# Fitting a minibinder to a methionine-rich site on a DUF1579 protein

How does a small helical protein grip a surface made largely of flexible, oily side chains? This site, on a DUF1579 domain-containing protein from Bacteroidota, presents methionines and aromatic rings on strands and loops, interspersed with acidic residues. A binder must cover the hydrophobic patches while accommodating those charges.

Target sequence: MKKMYTLALLAVGMLSFNANAQTEEEKAWMAYMTPGQQHQLLAEETGNWDCEMKFWMVPGAPPETYKSVADIKMVMGGRYQESRYSGSMMGMPFEGLSTVAYDNAAKKFISTWVDNMGTGMMVMYGNLSKDGKTITFNGEMTDPMTGKPCKVREVYTIVDKNTRKLEMFDTKDGKEVKSMEIVMKRRA

Starting binder: GGMFGKQMIISIYMMKVMQLKMRKDAGMDKEEVKEEKKKLFELGERMYEVHNDEKAYKVLKSMVERV

The two are predicted to dock like this:
């Protein structure tokens, strides 16, 4: 019997197994790779947004306020949201880039942030609230002044179709302090 | 996506220091430089007072002193 017939029988057996039965592993892989409702939620943010950014240099004092524009789009077949921020802060260019995923296997949102003010990358994980109006992200970042880790929490609020609010809370002596807020308005 | 608020706060402080240095080098009034440096020292102290972090305070102080 030629080697070719032996390999062909093995190939047919493997194809028959795959064609006749979808294993729990194959079902899990299909679910993992297929964009769903959470990806559609991210896609609803596509477009250009005017952003008002507030930073509390000192807790309880008036914030420093700056403006930027966010360009939000879906990439990789609707699987990832990319948001590019641009603006000016004190006459200097500001740039930021965010990527948001929803991992269907882990059942979590994953958010990353990089900008032209540092060399780190912030990675946060979050879930949508039961009412569908907020995503609370939690992560950790190295404090650039101390070199020590600090915990960060972001509350992302879907105010309405054309309005988003993002609030950042840093931990200080075991207590949270609001350090930043962005209000985003969809550009007409 | 979120922005790291503490990093941005530190970056804003550093931008204030750099702007003062640029204005000084461009001929800013000497007494005005002195007043602005005082304001930056006070802001830096308030930003990190609760942390009691000597390393962070030394960095902030050094930045303003070099203006």
């Amino acid at each position: 019997m030629k080697k070719m017939y032996t390999l062909a029988l093995l190939a047919v057996g493997m194809l028959s197994f795959n064609a006749n039965a979808q294993t729990e592993e194959e079902k899990a892989w299909m679910a993992y790779m297929t964009p769903g409702q959470q990806h559609q939620l991210l896609a609803e943010e596509t477009g250009n947004w005017d952003c008002e950014m507030k930073f509390w240099m000192v807790p309880g004092a008036p914030p420093e306020t700056y403006k930027s524009v966010a360009d939000i789009k879906m990439v990789m077949g609707g699987r990832y949201q990319e948001s590019r921020y641009s603006g000016s802060m004190m006459g200097m260019p500001f740039e930021g880039l965010s990527t948001v995923a929803y991992d269907n296997a882990a059942k979590k949102f994953i958010s990353t942030w990089v900008d032209n003010m540092g060399t780190g990358m912030m990675v946060m994980y979050g879930n949508l609230s039961k009412d569908g109006k907020t995503i609370t992200f939690n992560g950790e970042m190295t404090d650039p002044m101390t070199g020590k880790p600090c915990k960060v929490r972001e509350v992302y609020t879907i105010v309405d179709k054309n309005t988003r609010k993002l609030e950042m809370f840093d931990t200080k002596d075991g207590k949270e302090v609001k350090s930043m807020e962005i209000v985003m308005k969809r550009r007409a | 996506g979120g922005m790291f608020g503490k990093q941005m706060i530190i970056s804003i402080y550093m931008m204030k220091v750099m702007q003062l240095k640029m204005r000084k080098d461009a001929g800013m009034d000497k007494e005005e430089v002195k007043e602005e440096k005082k304001k930056l020292f006070e802001l830096g102290e308030r930003m990190y007072e609760v942390h009691n972090d000597e390393k962070a305070y030394k960095v902030l102080k050094s930045m303003v002193e070099r203006v």

The 67-residue binder meets the target mainly through its N-terminal loop and first helix, with further contacts from its second and third helices. All structures and binding effects here are computed, not measured in a laboratory. Each variant is compared with the parent sequence, the best design up to that point.

## I12E

I12E is predicted to bind worse. In the first helix, Ile12 rests against the target's Phe55, Met57, Glu64, Tyr66 and Met89. Glutamate keeps most of these neighbours and hydrogen-bonds to Tyr66, but brings negative charge close to Glu64. Repulsion and the cost of burying a carboxylate probably outweigh the new bond.

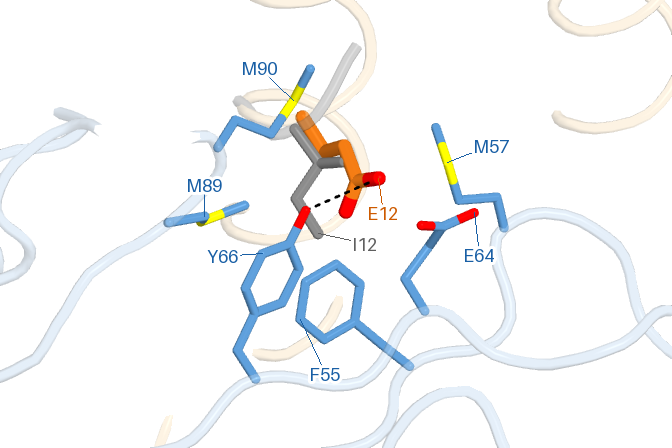
I12E, with the old side chain gray, the new one orange, and target residues including Phe55, Glu64 and Tyr66 blue. Here and below, any dashes link polar atoms that lie close in one sampled model; a bond that most other predictions lack is treated as absent in the text.

## K6L

K6L leaves predicted binding about the same. Lys6, in the first helix, forms a salt bridge with the target's Asp143. Leucine loses the bridge but still lies against Asp143, and its backbone hydrogen-bonds to the target's Asp170. The bridge appears replaceable, and the parent sequence stays.

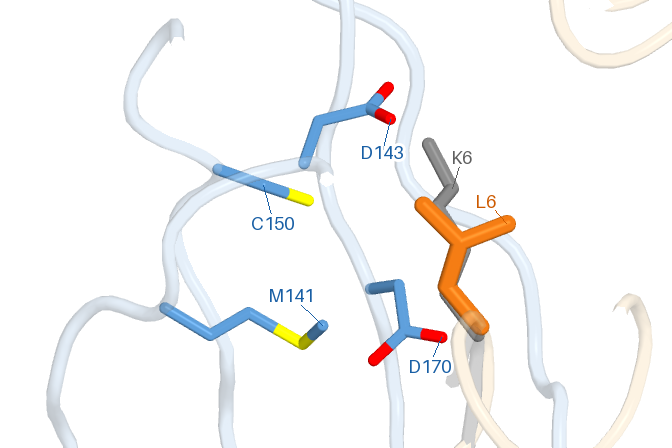
K6L beside the target's Asp143 and Asp170.

## M3P

M3P is expected to be a stronger binder and becomes the parent sequence. Proline keeps this loop position's contacts with the target's Phe55, Trp113, Met180 and Ile182, while giving up Met53 and Phe94. Its ring restricts the backbone, so it may hold the glycine-rich terminus in a shape suited to the site.

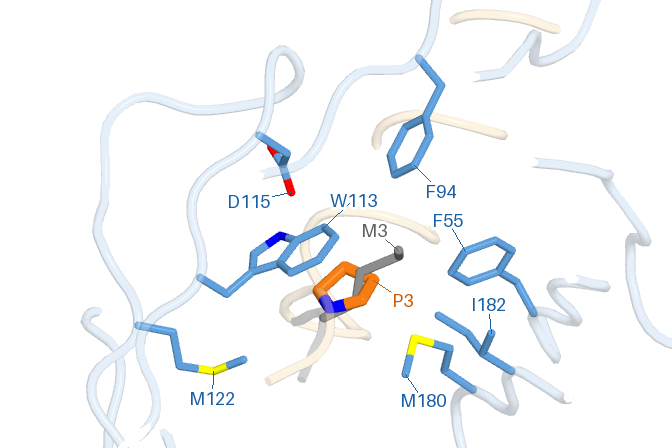
M3P among the target's Phe55, Trp113, Met180 and Ile182.

## Q19K + N52S

Q19K + N52S makes little predicted difference and is not kept. In the first helix, lysine still touches the target's Met90 but loses glutamine's hydrogen bond to that residue's backbone. Loop position 52 only grazes the target's Lys172 with either side chain, and serine also brushes Asp173.

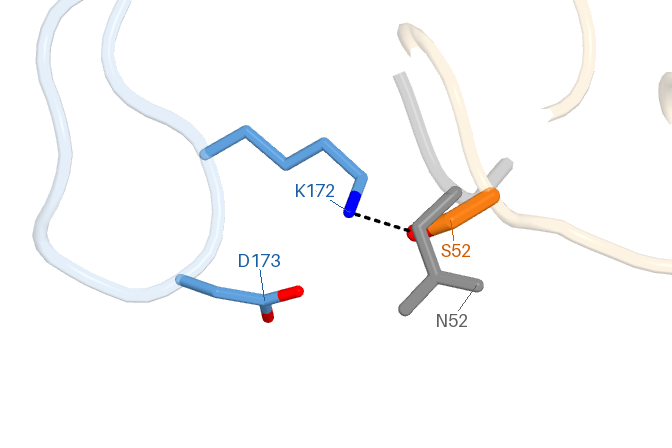
N52S near the target's Lys172 and Asp173.

## G1P + I12V

With G1P + I12V, the modelled interface deteriorates. Proline trades the terminal glycine's backbone hydrogen bond to the target's Ser111 for packing against Val100 and Ser111. Valine, shorter than isoleucine, retains the target's Phe55 and Met57 but no longer reaches Glu64, Tyr66 or Met89. Either loss could be responsible.

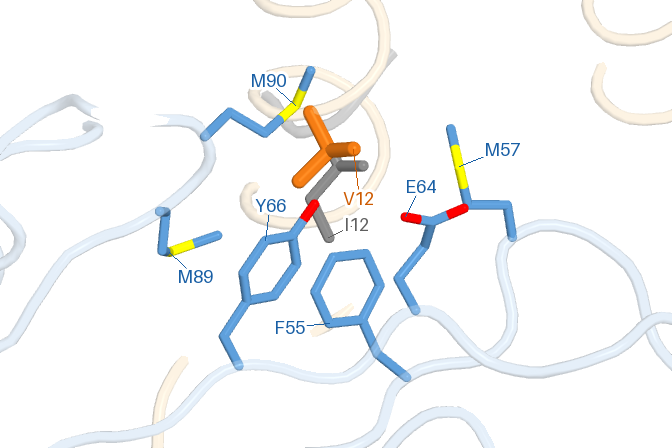
I12V with the target's Phe55, Met57, Glu64, Tyr66 and Met89.

## I10L + K55L

I10L + K55L is expected neither to help nor to hurt. These positions, in the first and third helices, go from skimming the target's Met145 to packing against it, while the binder's Ser11 loses contact with the target's Met117. The added hydrophobic contact brings no net gain, so the parent sequence stands.

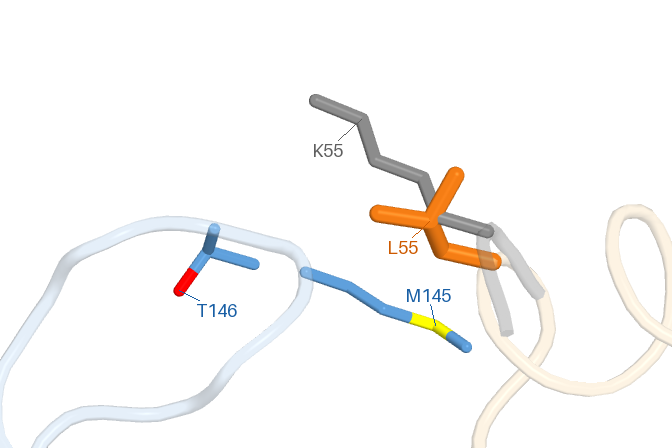
K55L beside the target's Met145 and Thr146.

## R46K

Predicted binding is essentially unchanged by R46K, which is set aside. Both side chains extend from the second helix to lie against the target's Val58. Their similar aliphatic stems probably serve equally well.

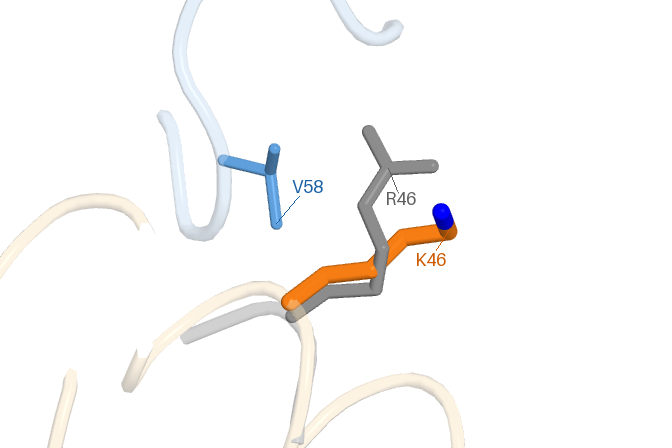
R46K next to the target's Val58.

## F4Y + H51Y

F4Y + H51Y is predicted to bind about as well as the parent sequence and is not adopted. In the N-terminal loop, Tyr4 keeps the target's Met141 and Val152 but loses Cys150. In the second helix, Tyr51 replaces histidine's hydrogen bond to the target's Met57 backbone with one to the Trp56 backbone, and also contacts Lys172 and Val177. The substitutions may each be neutral, or may cancel.

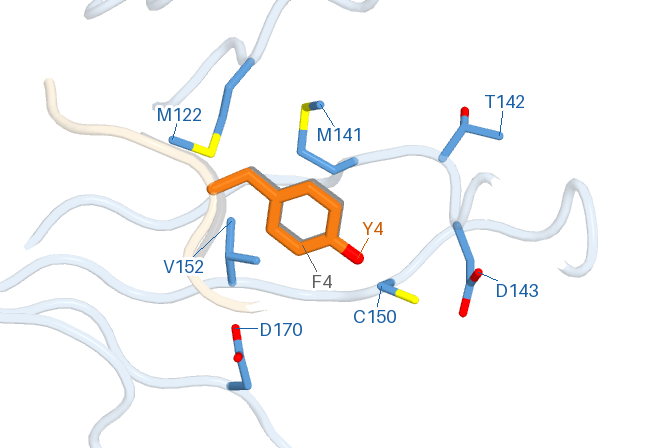
F4Y among the target's Met141, Cys150 and Val152.

## M15F + K55Q

The modelled interface holds steady with M15F + K55Q, and neither substitution is retained. In the first helix, phenylalanine preserves contact with the target's Met90, Met92 and Met117, though not Met89. Those pliable side chains plausibly adjust around the ring. Gln55, like the lysine before it, hardly reaches the target's Met145 and Thr146.

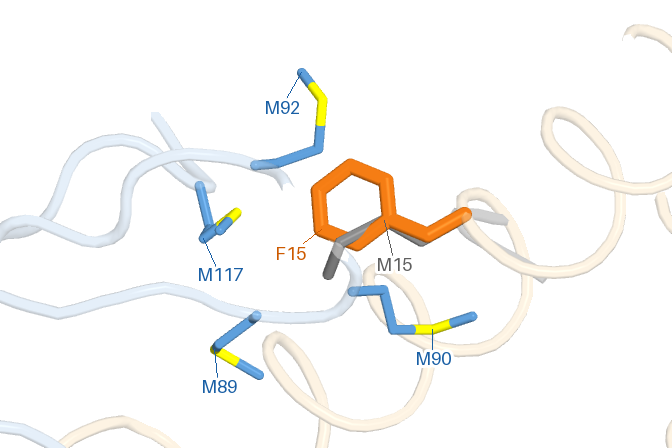
M15F against the target's Met89, Met90, Met92 and Met117.

## Q19P

Q19P is expected to hurt. Glutamine touches the target's Met90 and hydrogen-bonds to its backbone, whereas proline makes no lasting contact. The lysine variant lost that bond without an overall penalty, so lost packing or proline's disruption of the helix is the likelier cause.

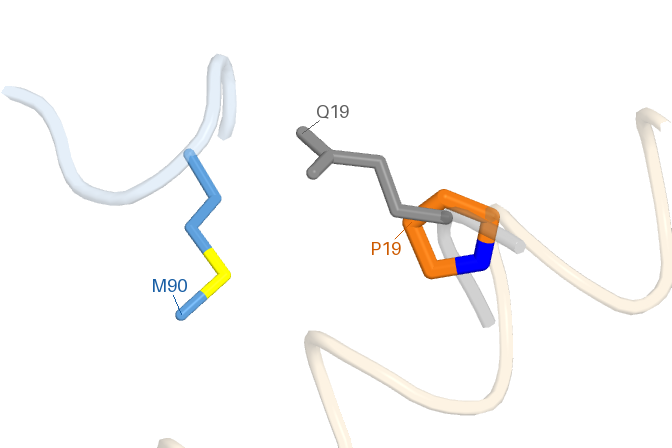
Q19P near the target's Met90.

## I12V + A56M

I12V + A56M is a poorer predicted binder. Val12 here contacts only the target's Met57 and Glu64, and the binder's Met8, Ile9 and Gln19 also lose interactions. In the third helix, Met56 touches the target's Met145, as alanine already does. Both variants containing Val12 fare worse, suggesting an underfilled patch, although neither isolates it.

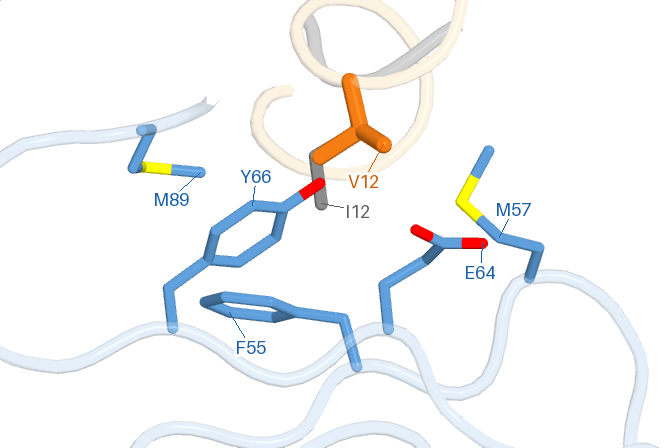
I12V amid the target's Phe55, Met57, Glu64, Tyr66 and Met89.

## F4M + S11K

F4M + S11K is expected to be a weaker binder. Met4 keeps the target's Met141 but shifts from Cys150 and Val152 toward Trp113 and Met122. Lys11, in the first helix, forms a salt bridge with the target's Asp115. However, the binder's Gln7 loses its hydrogen bond to Asp115, and Lys6 its bridge to the target's Asp143. The new charge pair may simply displace existing interactions.

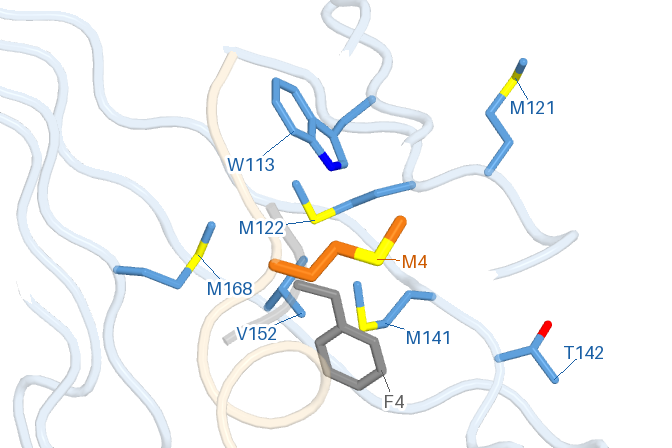
F4M with the target's Trp113, Met122, Met141 and Val152.

## G2R + P3L

G2R + P3L is predicted to bind worse. Arg2 keeps glycine's backbone hydrogen bond to the target's Glu154, and adds a salt bridge to Glu45, hydrogen bonds to Gln81 and Tyr85, and further packing. Leu3 retains proline's partners and adds the target's Phe94. These contacts do not explain the result. Losing proline's rigidity or confining a bulky arginine might.

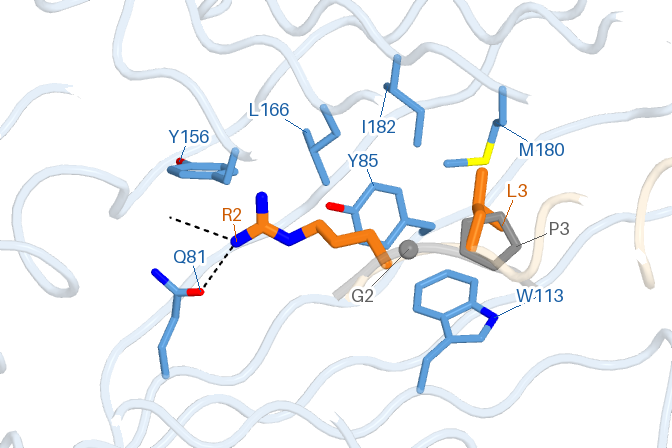
G2R + P3L among the target's Gln81, Tyr85, Trp113, Met180 and Ile182.

## I9R + H51Y

With I9R + H51Y, the modelled interface improves, and both substitutions enter the parent sequence. In the first helix, Arg9 gives up isoleucine's contact with the target's Trp56, keeps Met57 and forms a salt bridge with Asp170. Tyr51 preserves the hydrogen bond to the Met57 backbone and also packs against that residue. H51Y brought no net gain alongside F4Y, which points toward arginine, but neither substitution is tested alone.

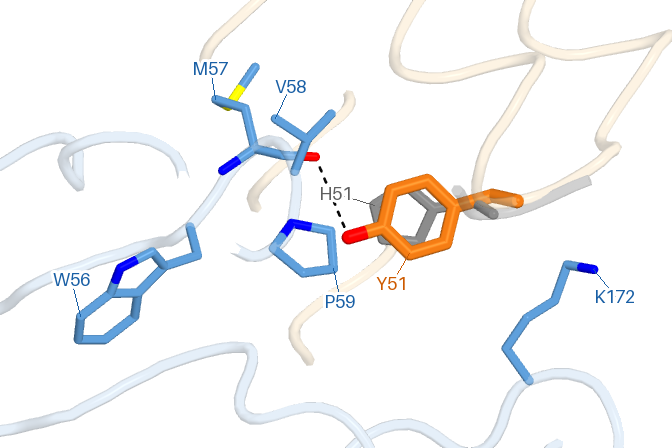
H51Y beside the target's Trp56, Met57, Val58 and Pro59.

## V50A + A56V

V50A + A56V is a better predicted binder and is carried forward. In the second helix, Ala50 releases the target's Val58 but keeps Pro59. The neighbouring Tyr51 now also packs on Pro59, losing its hydrogen bond to the target's Met57. Val56 contacts the target's Met145, as alanine did. Less bulk at position 50 and more at 56 may seat the helices more snugly, though their contributions cannot be separated.

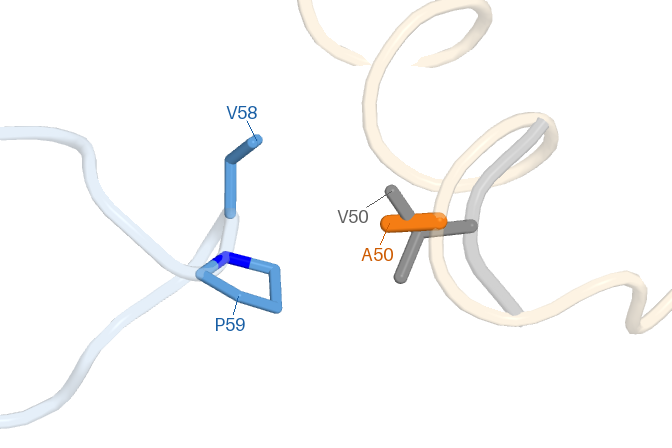
V50A next to the target's Val58 and Pro59.

## G1M

G1M is expected to hurt. Methionine gains packing against the target's Ser111, Trp113, Met122 and Met124, but loses the backbone hydrogen bond to Ser111. The variant containing Pro1 lost the same bond, suggesting that glycine lets the terminus make a polar contact that extra packing does not replace.

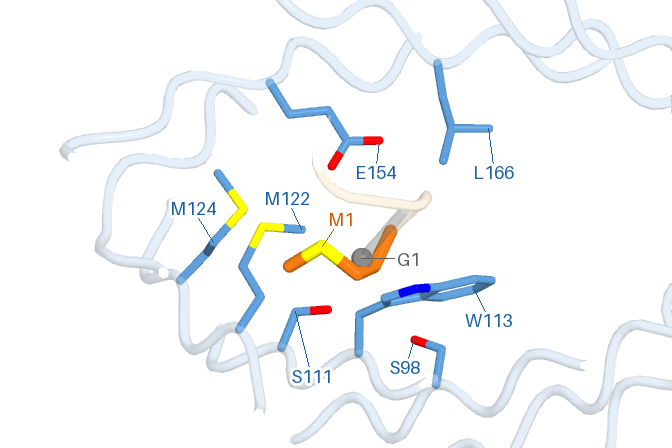
G1M among the target's Ser111, Trp113, Met122 and Met124.

## The resulting design

The best design combines M3P + I9R + V50A + H51Y + A56V. It is predicted to bind far better than the starting binder, and its interface is modelled with confidence.

Final sequence: GGPFGKQMRISIYMMKVMQLKMRKDAGMDKEEVKEEKKKLFELGERMYEAYNDEKVYKVLKSMVERV

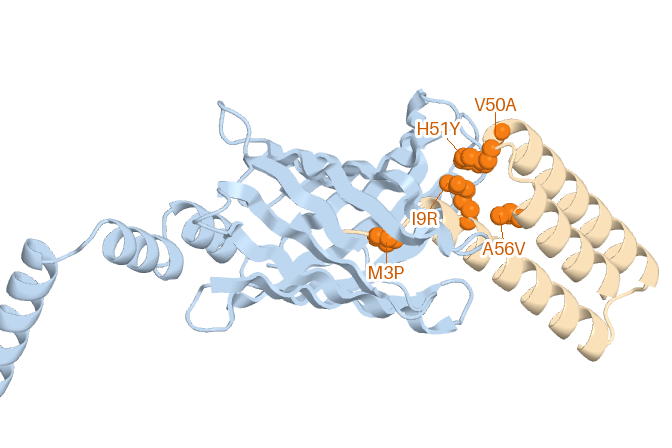
The final complex, with the target pale blue, the binder pale orange and the substituted side chains as orange spheres.

## What this target wants from a binder

The predictions favor a compact N-terminal loop. Gly1 and Gly2 offer backbone hydrogen bonds to the target's Ser111 and Glu154, Pro3 sits against its Phe55 and Trp113, and an aromatic residue at position 4 covers its Met141 and Val152.

Along the first helix, they favor hydrophobic side chains at positions 8, 12 and 15, facing the target's Phe55 and methionines, with isoleucine preferred at 12. Around this core, the design pairs Arg9 with the target's Asp170, Gln7 with Asp115 and Lys16 with Glu64, although the latter two pairings are untested. On the other helices, the favored combination places Ala50 and Tyr51 against the target's Pro59, and Val56 against its Met145.

The predictions argue against negative charge at position 12, proline at 19 and bulk at 1. Less certainly, they disfavor shortening position 12 or enlarging position 2. Added contacts alone are a poor guide here, since several variants gain them and are still predicted to bind worse.